# A Two-Helix Minibinder on a Fungal Histidine Kinase

The binder covers a largely helical surface of a signal transduction histidine kinase from Sordariales. Hydrophobic side chains run across this surface, with acidic and basic groups beside and between them. The binder, 64 residues long, lays two helices against it, joined by an aspartate-rich loop.

Target sequence: MPDFGDHVDMEAFNKVLEMDDNSDDREFSRAIVQEYFDQFETTIQEIDAAFGSQNLPALAKIGHFLGNSSAVIGFTKISQICELIKMYGSKRQPDGTPAEVPICLSNIQTAIADIKPEYEEVKKIVLEFYKSG

Starting binder: PSSSRRLAEAVARVLEILRMGLRYYRRVVGRDDDDDDDDEAIMDAFAEALQAAMDEAIEIRRAR

Folding the sequences together gives this model.
């Protein structure tokens, strides 16, 4: 069994795997995971575009949407980073206090830099799992 | 329908909810709308529907 470490909440991800007809045929879970990867890859481009135009309201909505999907599937680190994008896009710091726009953009820039390598690691781990059967 | 067909249909519902959530998100992300609370509630409802659809698929699978 592959070790997903801290990248994946296995309680949540095991629910995805349990939808498979049996453990020797991962057709169903693979379809769900591939849909998430497809959505992530187009959505990250929308994050880049919204950040480039300094569109905090769009960044907040994107973070909310992607964070929800990530949490349901079990990609907890991605979900946590999305929560930061949502909060700063809403001009809030994690402690609930207001944040000025330059602080929001700086923290979102950091979150974008963090989410991309985390996604590649999650994708690598999960795809290796499906290749080993 | 057979239990394998019922499971496939339940998984198809999970996929459709994922796609509907994306379509909804894209419809609202570009709007300059003062009522963001409704958008957030609907996005949360899609996440809840996704979880419920997954739970239904799992129940069908476990009944086999």
């Amino acid at each position: 069994m592959p070790d997903f470490g801290d990248h994946v909440d296995m309680e949540a991800f095991n629910k995805v795997l349990e939808m498979d007809d049996n453990s020797d045929d991962r057709e169903f879970s693979r379809a769900i995971v591939q849909e998430y990867f497809d959505q992530f890859e187009t959505t990250i481009q929308e994050i880049d575009a919204a950040f480039g135009s300094q569109n905090l309201p769009a960044l907040a909505k994107i973070g909310h949407f992607l964070g929800n999907s990530s949490a349901v599937i079990g990609f907890t680190k991605i979900s946590q980073i999305c929560e930061l994008i949502k909060m700063y896009g809403s001009k809030r710091q994690p402690d609930g206090t207001p944040a000025e726009v330059p602080i929001c953009l700086s923290n979102i820039q950091t979150a974008i830099a963090d989410i991309k390598p985390e996604y590649e690691e999650v994708k690598k781990i999960v795809l290796e799992f499906y290749k080993s059967g | 329908p057979s239990s394998s067909r019922r499971l496939a249909e339940a998984v198809a519902r999970v996929l459709e909810i994922l796609r509907m959530g994306l379509r909804y998100y894209r419809r609202v992300v570009g709007r300059d709308d003062d009522d963001d609370d409704d958008d957030e509630a609907i996005m949360d409802a899609f996440a809840e529907a996704l979880q419920a659809a997954m739970d239904e698929a799992i129940e069908i699978r476990r009944a086999r």

All structures and binding outcomes here are computed from models, not measured. Each trial mutates the template, the best design so far, and is compared with it.

## The flank around target D21 and F28

When L15H+R61L is introduced into the starting template, predicted binding is greatly weakened. Binder L15, in the first helix, rests against target A31, I32 and E35; histidine adds a hydrogen bond to E35 but leaves A31. In the second helix, R61 donates hydrogen bonds to the backbone of target D20 and D21, whereas leucine can only lean on M19 and D21. Either change could be costly.

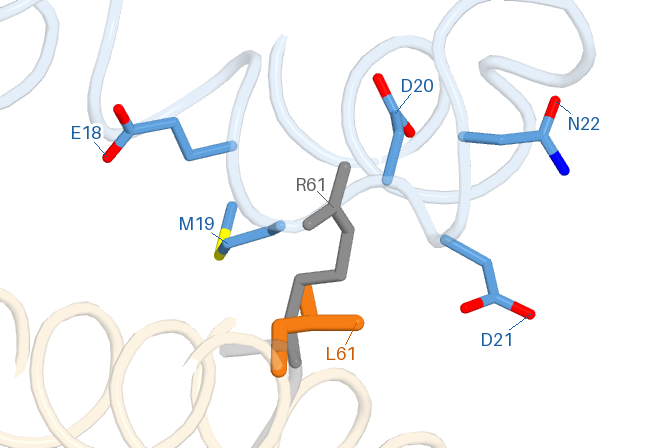
R61L near target M19, D20 and D21, with the old side chain gray, the new one orange and target residues blue. Here and below, any dashes link polar atoms that lie close in one sampled model; the text counts only contacts that most of the models share.

The binder bearing R61Y+R64L is predicted to stick to the target far less well than the template. Tyrosine lies against target E18, D20 and D21 without arginine's backbone hydrogen bonds, and leucine at the binder's tip gives up R64's salt bridge to D21. Removing two positive charges beside this acidic patch is a plausible cause.

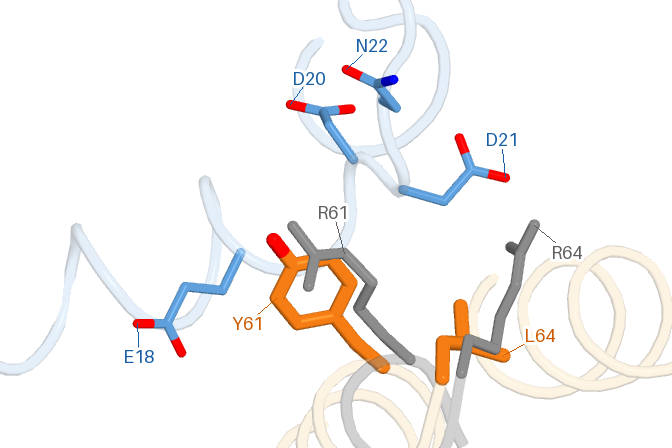
R61Y+R64L beside target E18, D20 and D21.

With V11G+D44Q, computed affinity falls far below the template's. Binder V11 sits against target F28, and glycine both loses that contact and tends to destabilize a helix. On the second helix, glutamine fails to keep D44's hydrogen bonds to target H64 and N68. This trial alone cannot separate the two losses.

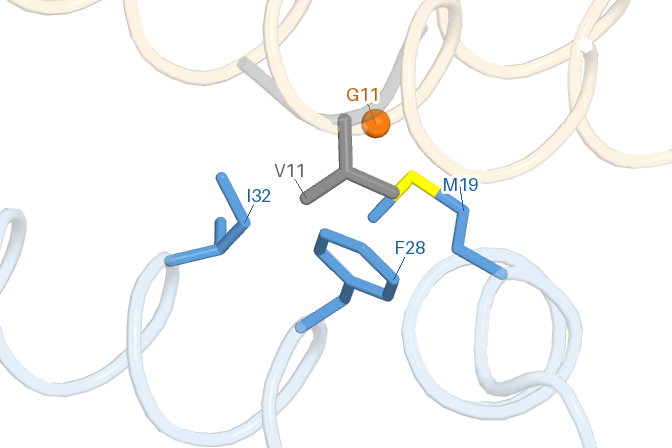
V11G with target M19, F28 and I32.

## The middle of the face, around target F65

When L18T+Y25L+V29Y is introduced, modelled binding is weakened. All three lie in the first helix. Threonine hydrogen-bonds to target Q39 but lacks L18's contact with E35. Leucine at 25 stays against target I62 and F65 while giving up the tyrosine's hydrogen bond to E46, and the new Y29 spreads across E46, A58, K61 and I62. Farther away, binder M54 slips off target K15 and V16, so the combination may seat the helices less well.

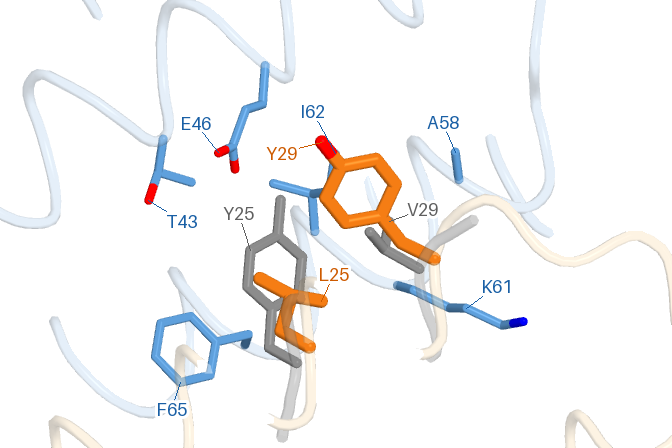
Y25L+V29Y among target E46, A58, K61, I62 and F65.

The binder bearing G21M+D44L+R64N is expected to hold the target about as well as the template. Methionine reaches from the first helix to target F65 and S69, a space that glycine leaves mostly open. Meanwhile, D44's hydrogen bonds and R64's salt bridge disappear. Unless the methionine compensates, these polar links are dispensable, which would point to V11G and R61Y as the larger problems earlier.

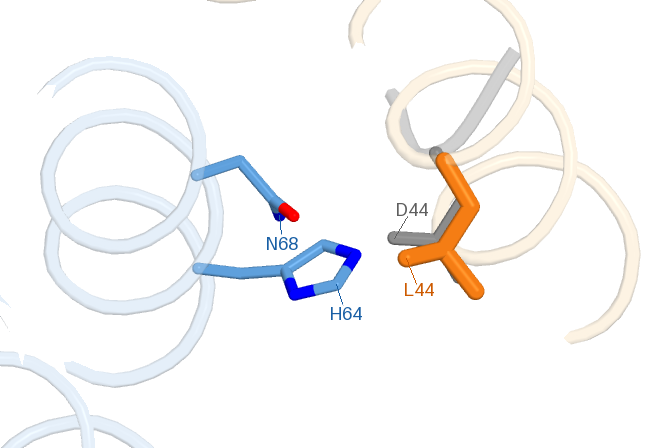
D44L beside target H64 and N68.

For R26N+A47I, predicted affinity drops sharply. Binder R26 hydrogen-bonds to target T42 and forms a salt bridge with E46; the shorter, neutral asparagine makes no lasting contact. Isoleucine at 47 meets target N68, as alanine does, but binder D44 loses its hydrogen bond to that residue. The lost charge pair is a likely cause, though crowding may contribute.

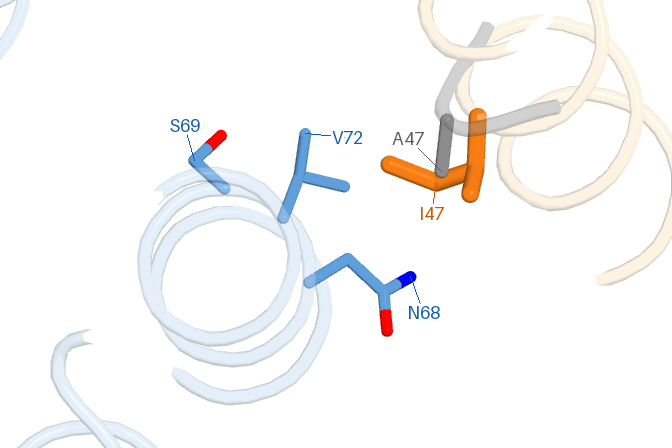
A47I near target N68, S69 and V72.

When G21S+Q51L is introduced, predicted binding improves. Serine, like glycine, only grazes target F65, though it is generally more at home in a helix. In the second helix, Q51 hardly reaches target K15 and V72, while leucine settles against V72. This nonpolar pairing is the more visible explanation, but neither mutation is tested alone. The variant becomes the template.

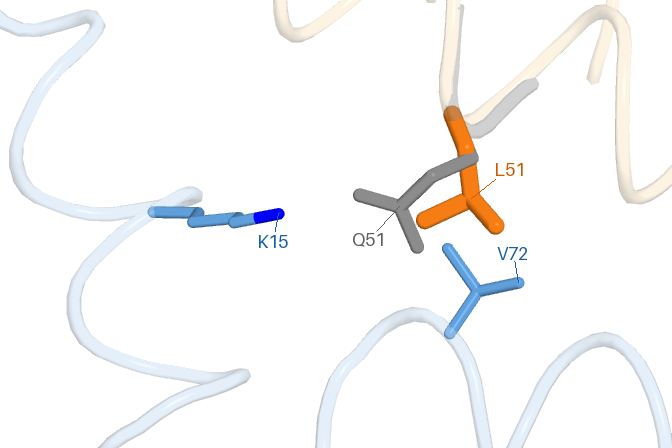
Q51L beside target K15 and V72.

The binder bearing L18F+S21N+D39Q is predicted to stick about as well as this new template. Phenylalanine keeps leucine's contacts and adds target I32, and asparagine meets target F65 and hydrogen-bonds to S69. At the start of the second helix, binder D39's salt bridge to target K61 becomes a neutral hydrogen bond. The gains may offset that loss, or all may be minor.

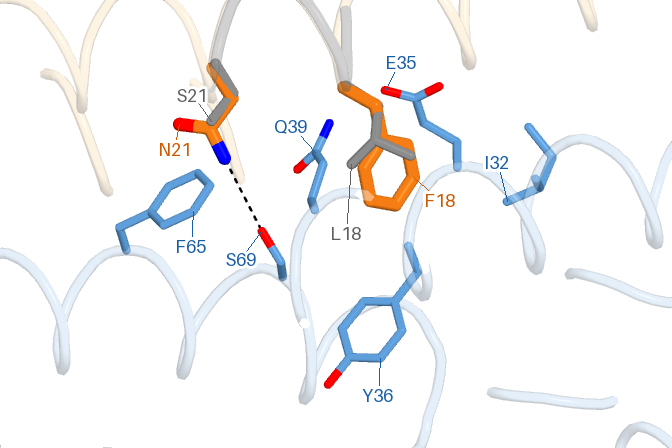
L18F+S21N with target I32, E35, Q39, F65 and S69.

## The connecting loop and the flanking helices

With D32G+D33G, computed affinity roughly matches the template's. Neither loop aspartate holds a stable contact in the template, and G33 merely skims target P57. Nearby contacts loosen, including that of binder V29 with target I62, yet these two charges appear to matter little at this stage.

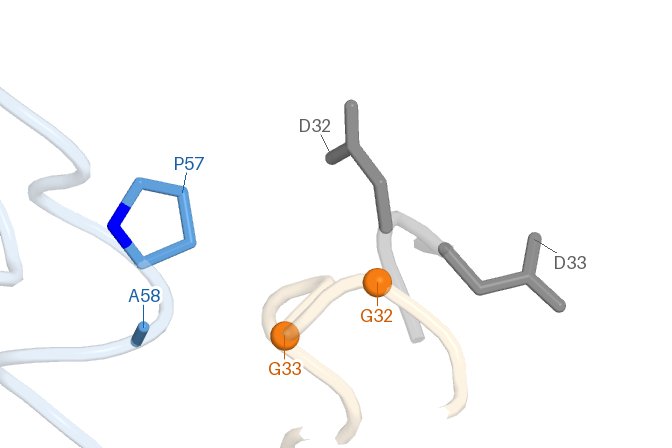
D32G+D33G near target P57 and A58, with the old binder laid onto the new pose.

When L15E+I58L is introduced, modelled binding is weakened. Leucine at 58 preserves isoleucine's contacts with target K15 and E18, although binder M54 loses V16. Glutamate at 15 scarcely reaches target A31 and I32 and brings a negative charge near E35. Both polar replacements of binder L15 occur in weaker variants, suggesting that this position needs a hydrophobic side chain.

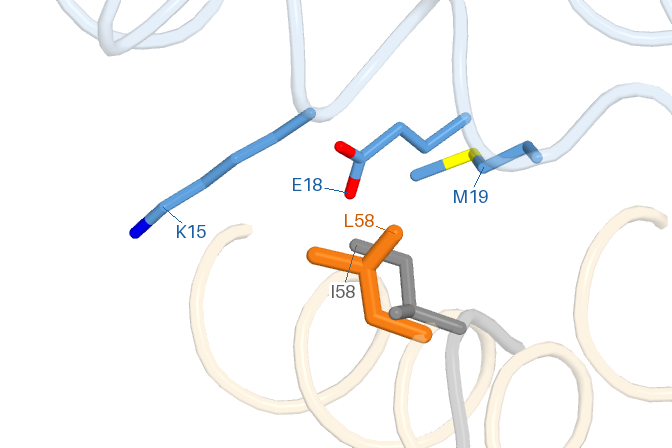
I58L against target K15, E18 and M19.

The binder bearing R31N+D36S is expected to bind much as the template does. Binder residue 31, at the end of the first helix, keeps a backbone hydrogen bond to target K61 with either side chain. Serine in the loop gives up D36's salt bridge to the same lysine. Such exposed charge pairs compete with water and often contribute little.

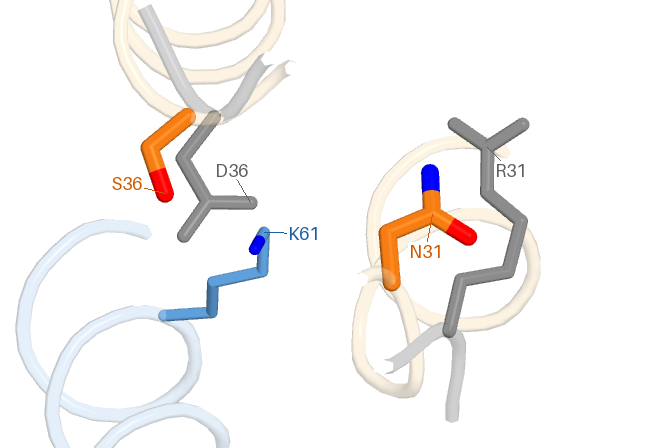
R31N+D36S around target K61.

For A47V+R61K, predicted affinity stays level with the template's. Valine keeps alanine's contact with target N68 and adds V72, so position 47 accepts some extra bulk. Binder R61 here hydrogen-bonds to the backbone of target E18, and lysine does likewise while also reaching the D20 backbone. Unlike leucine and tyrosine, lysine retains a flexible, positively charged donor, which may be what this site requires.

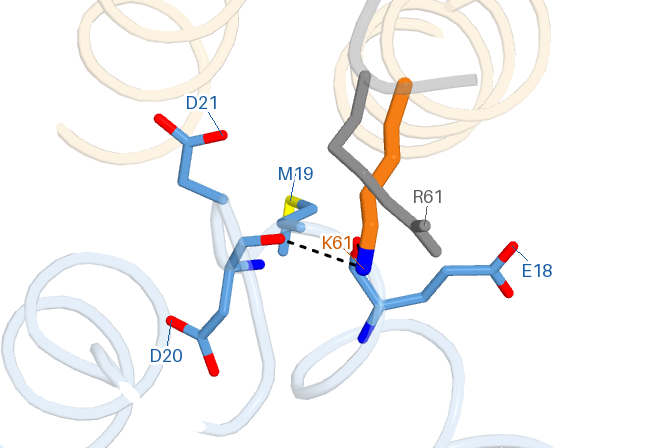
R61K with target E18, M19, D20 and D21.

## Target Q39, E46 and the surroundings of K61

When L22R+Y25M+D35M is introduced, predicted binding improves. Arginine keeps L22's contacts with target Q39 and F65, lies along T42, hydrogen-bonds to T43 and forms a salt bridge with E46. Methionine at 25 gives up tyrosine's hydrogen bond to E46 but still covers I62 and F65. In the loop, D35 has no stable partner, whereas methionine nestles among target A60, K61, H64 and K86.

Binder R26 loses its bond to target T42, and D36 its salt bridge to K61. The new charge pair and loop contacts plausibly outweigh these losses, though credit belongs to the three mutations together. All three are carried into the template.

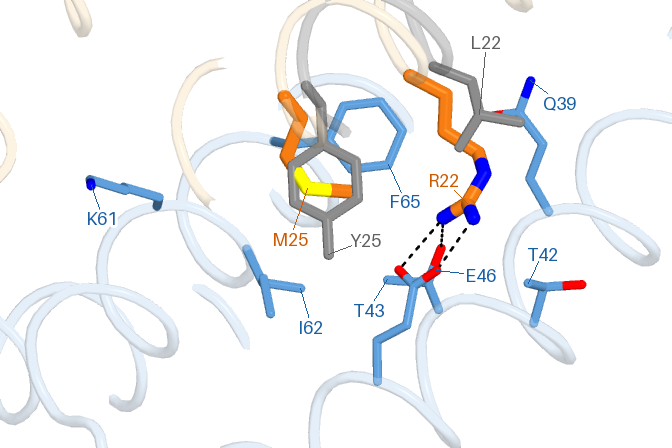
L22R+Y25M among target Q39, T42, T43, E46, I62 and F65.

The binder bearing R22P+M35D is predicted to stick less well than this template. Proline still touches target Q39 and F65, but loses the links to T43 and E46 and may distort the first helix. Restoring aspartate at 35 removes that position's contacts. The result fits a role for R22, M35 or both.

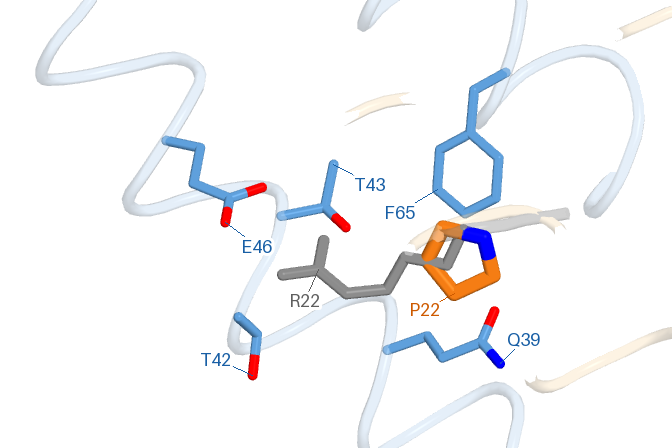
R22P with target Q39, T42, T43, E46 and F65.

With V28A+D34S+M35Y, computed affinity is about equal to the template's. Alanine keeps V28's backbone hydrogen bond to target K61 but not its side-chain contact, and loop residue 34 remains peripheral. Tyrosine covers target A60, K61 and H64 much as methionine does, trading contact with K86 for a hydrogen bond to H64. This site seems to accept large, uncharged side chains of different shapes.

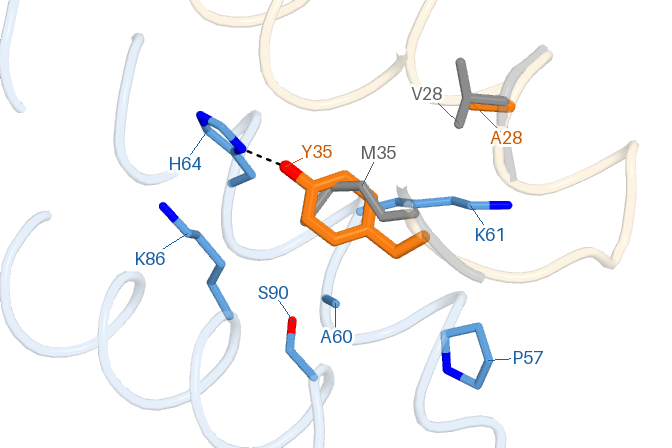
V28A+M35Y near target A60, K61, H64 and K86.

When L18S+D32I is introduced, predicted binding is essentially unchanged. Serine keeps the backbone hydrogen bond to target Q39 and adds a side-chain one, while losing leucine's contact with E35. Loop residue 32 only brushes the target as either aspartate or isoleucine. Since variants with serine or phenylalanine at 18 hold level, L18T is a less likely cause of the earlier decline than its companion mutations.

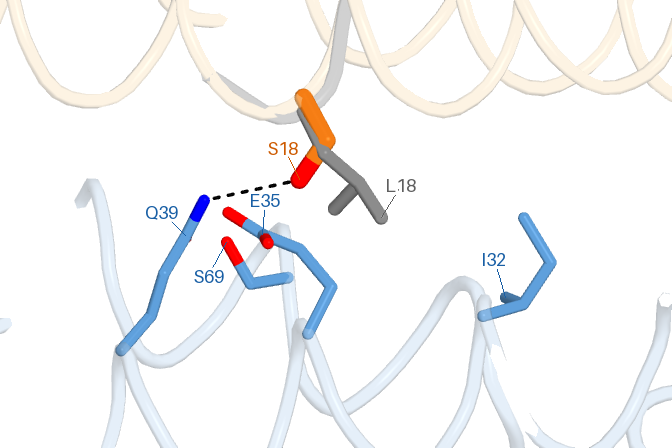
L18S with target I32, E35 and Q39.

## The interface as a whole

The best design carries G21S+L22R+Y25M+D35M+Q51L. It is predicted to bind better than the starting binder, and its interface is modelled with confidence.

Final binder: PSSSRRLAEAVARVLEILRMSRRYMRRVVGRDDDMDDDDEAIMDAFAEALLAAMDEAIEIRRAR

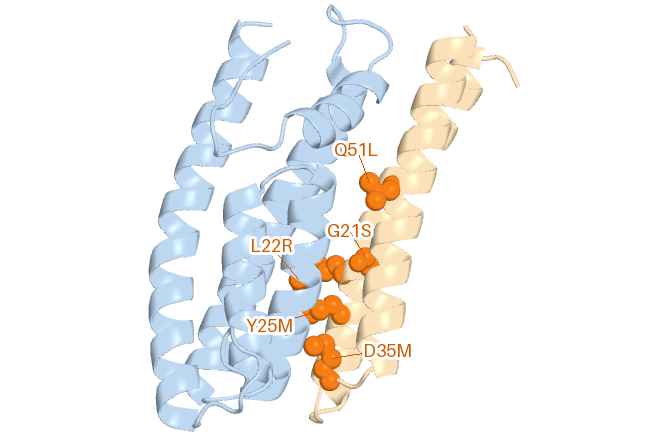
The final complex, with the target pale blue, the binder pale orange and side chains that differ from the start as orange spheres.

Because mutations come in groups, the preference at each position is an inference. The predictions favor hydrophobic side chains along both binder helices: V11 against target F28, L15 against A31 and I32, M25 against I62 and F65, and L51 against V72. They also favor a large, uncharged residue at loop position 35, methionine or tyrosine, beside target A60, K61 and H64.

At the target's acidic sites they favor long, positive side chains: binder R22 and R26 facing E46, and arginine or lysine at 61 near the backbone of E18 to D21. Binder positions 18, 21, 32 to 34 and 36 appear more permissive.

The changes to avoid are those that accompany weaker predicted binding: glycine at 11, polar residues at 15, proline at 22, leucine at 25 paired with tyrosine at 29, loss of the positive charge at 26 or 61, and a return to aspartate at 35.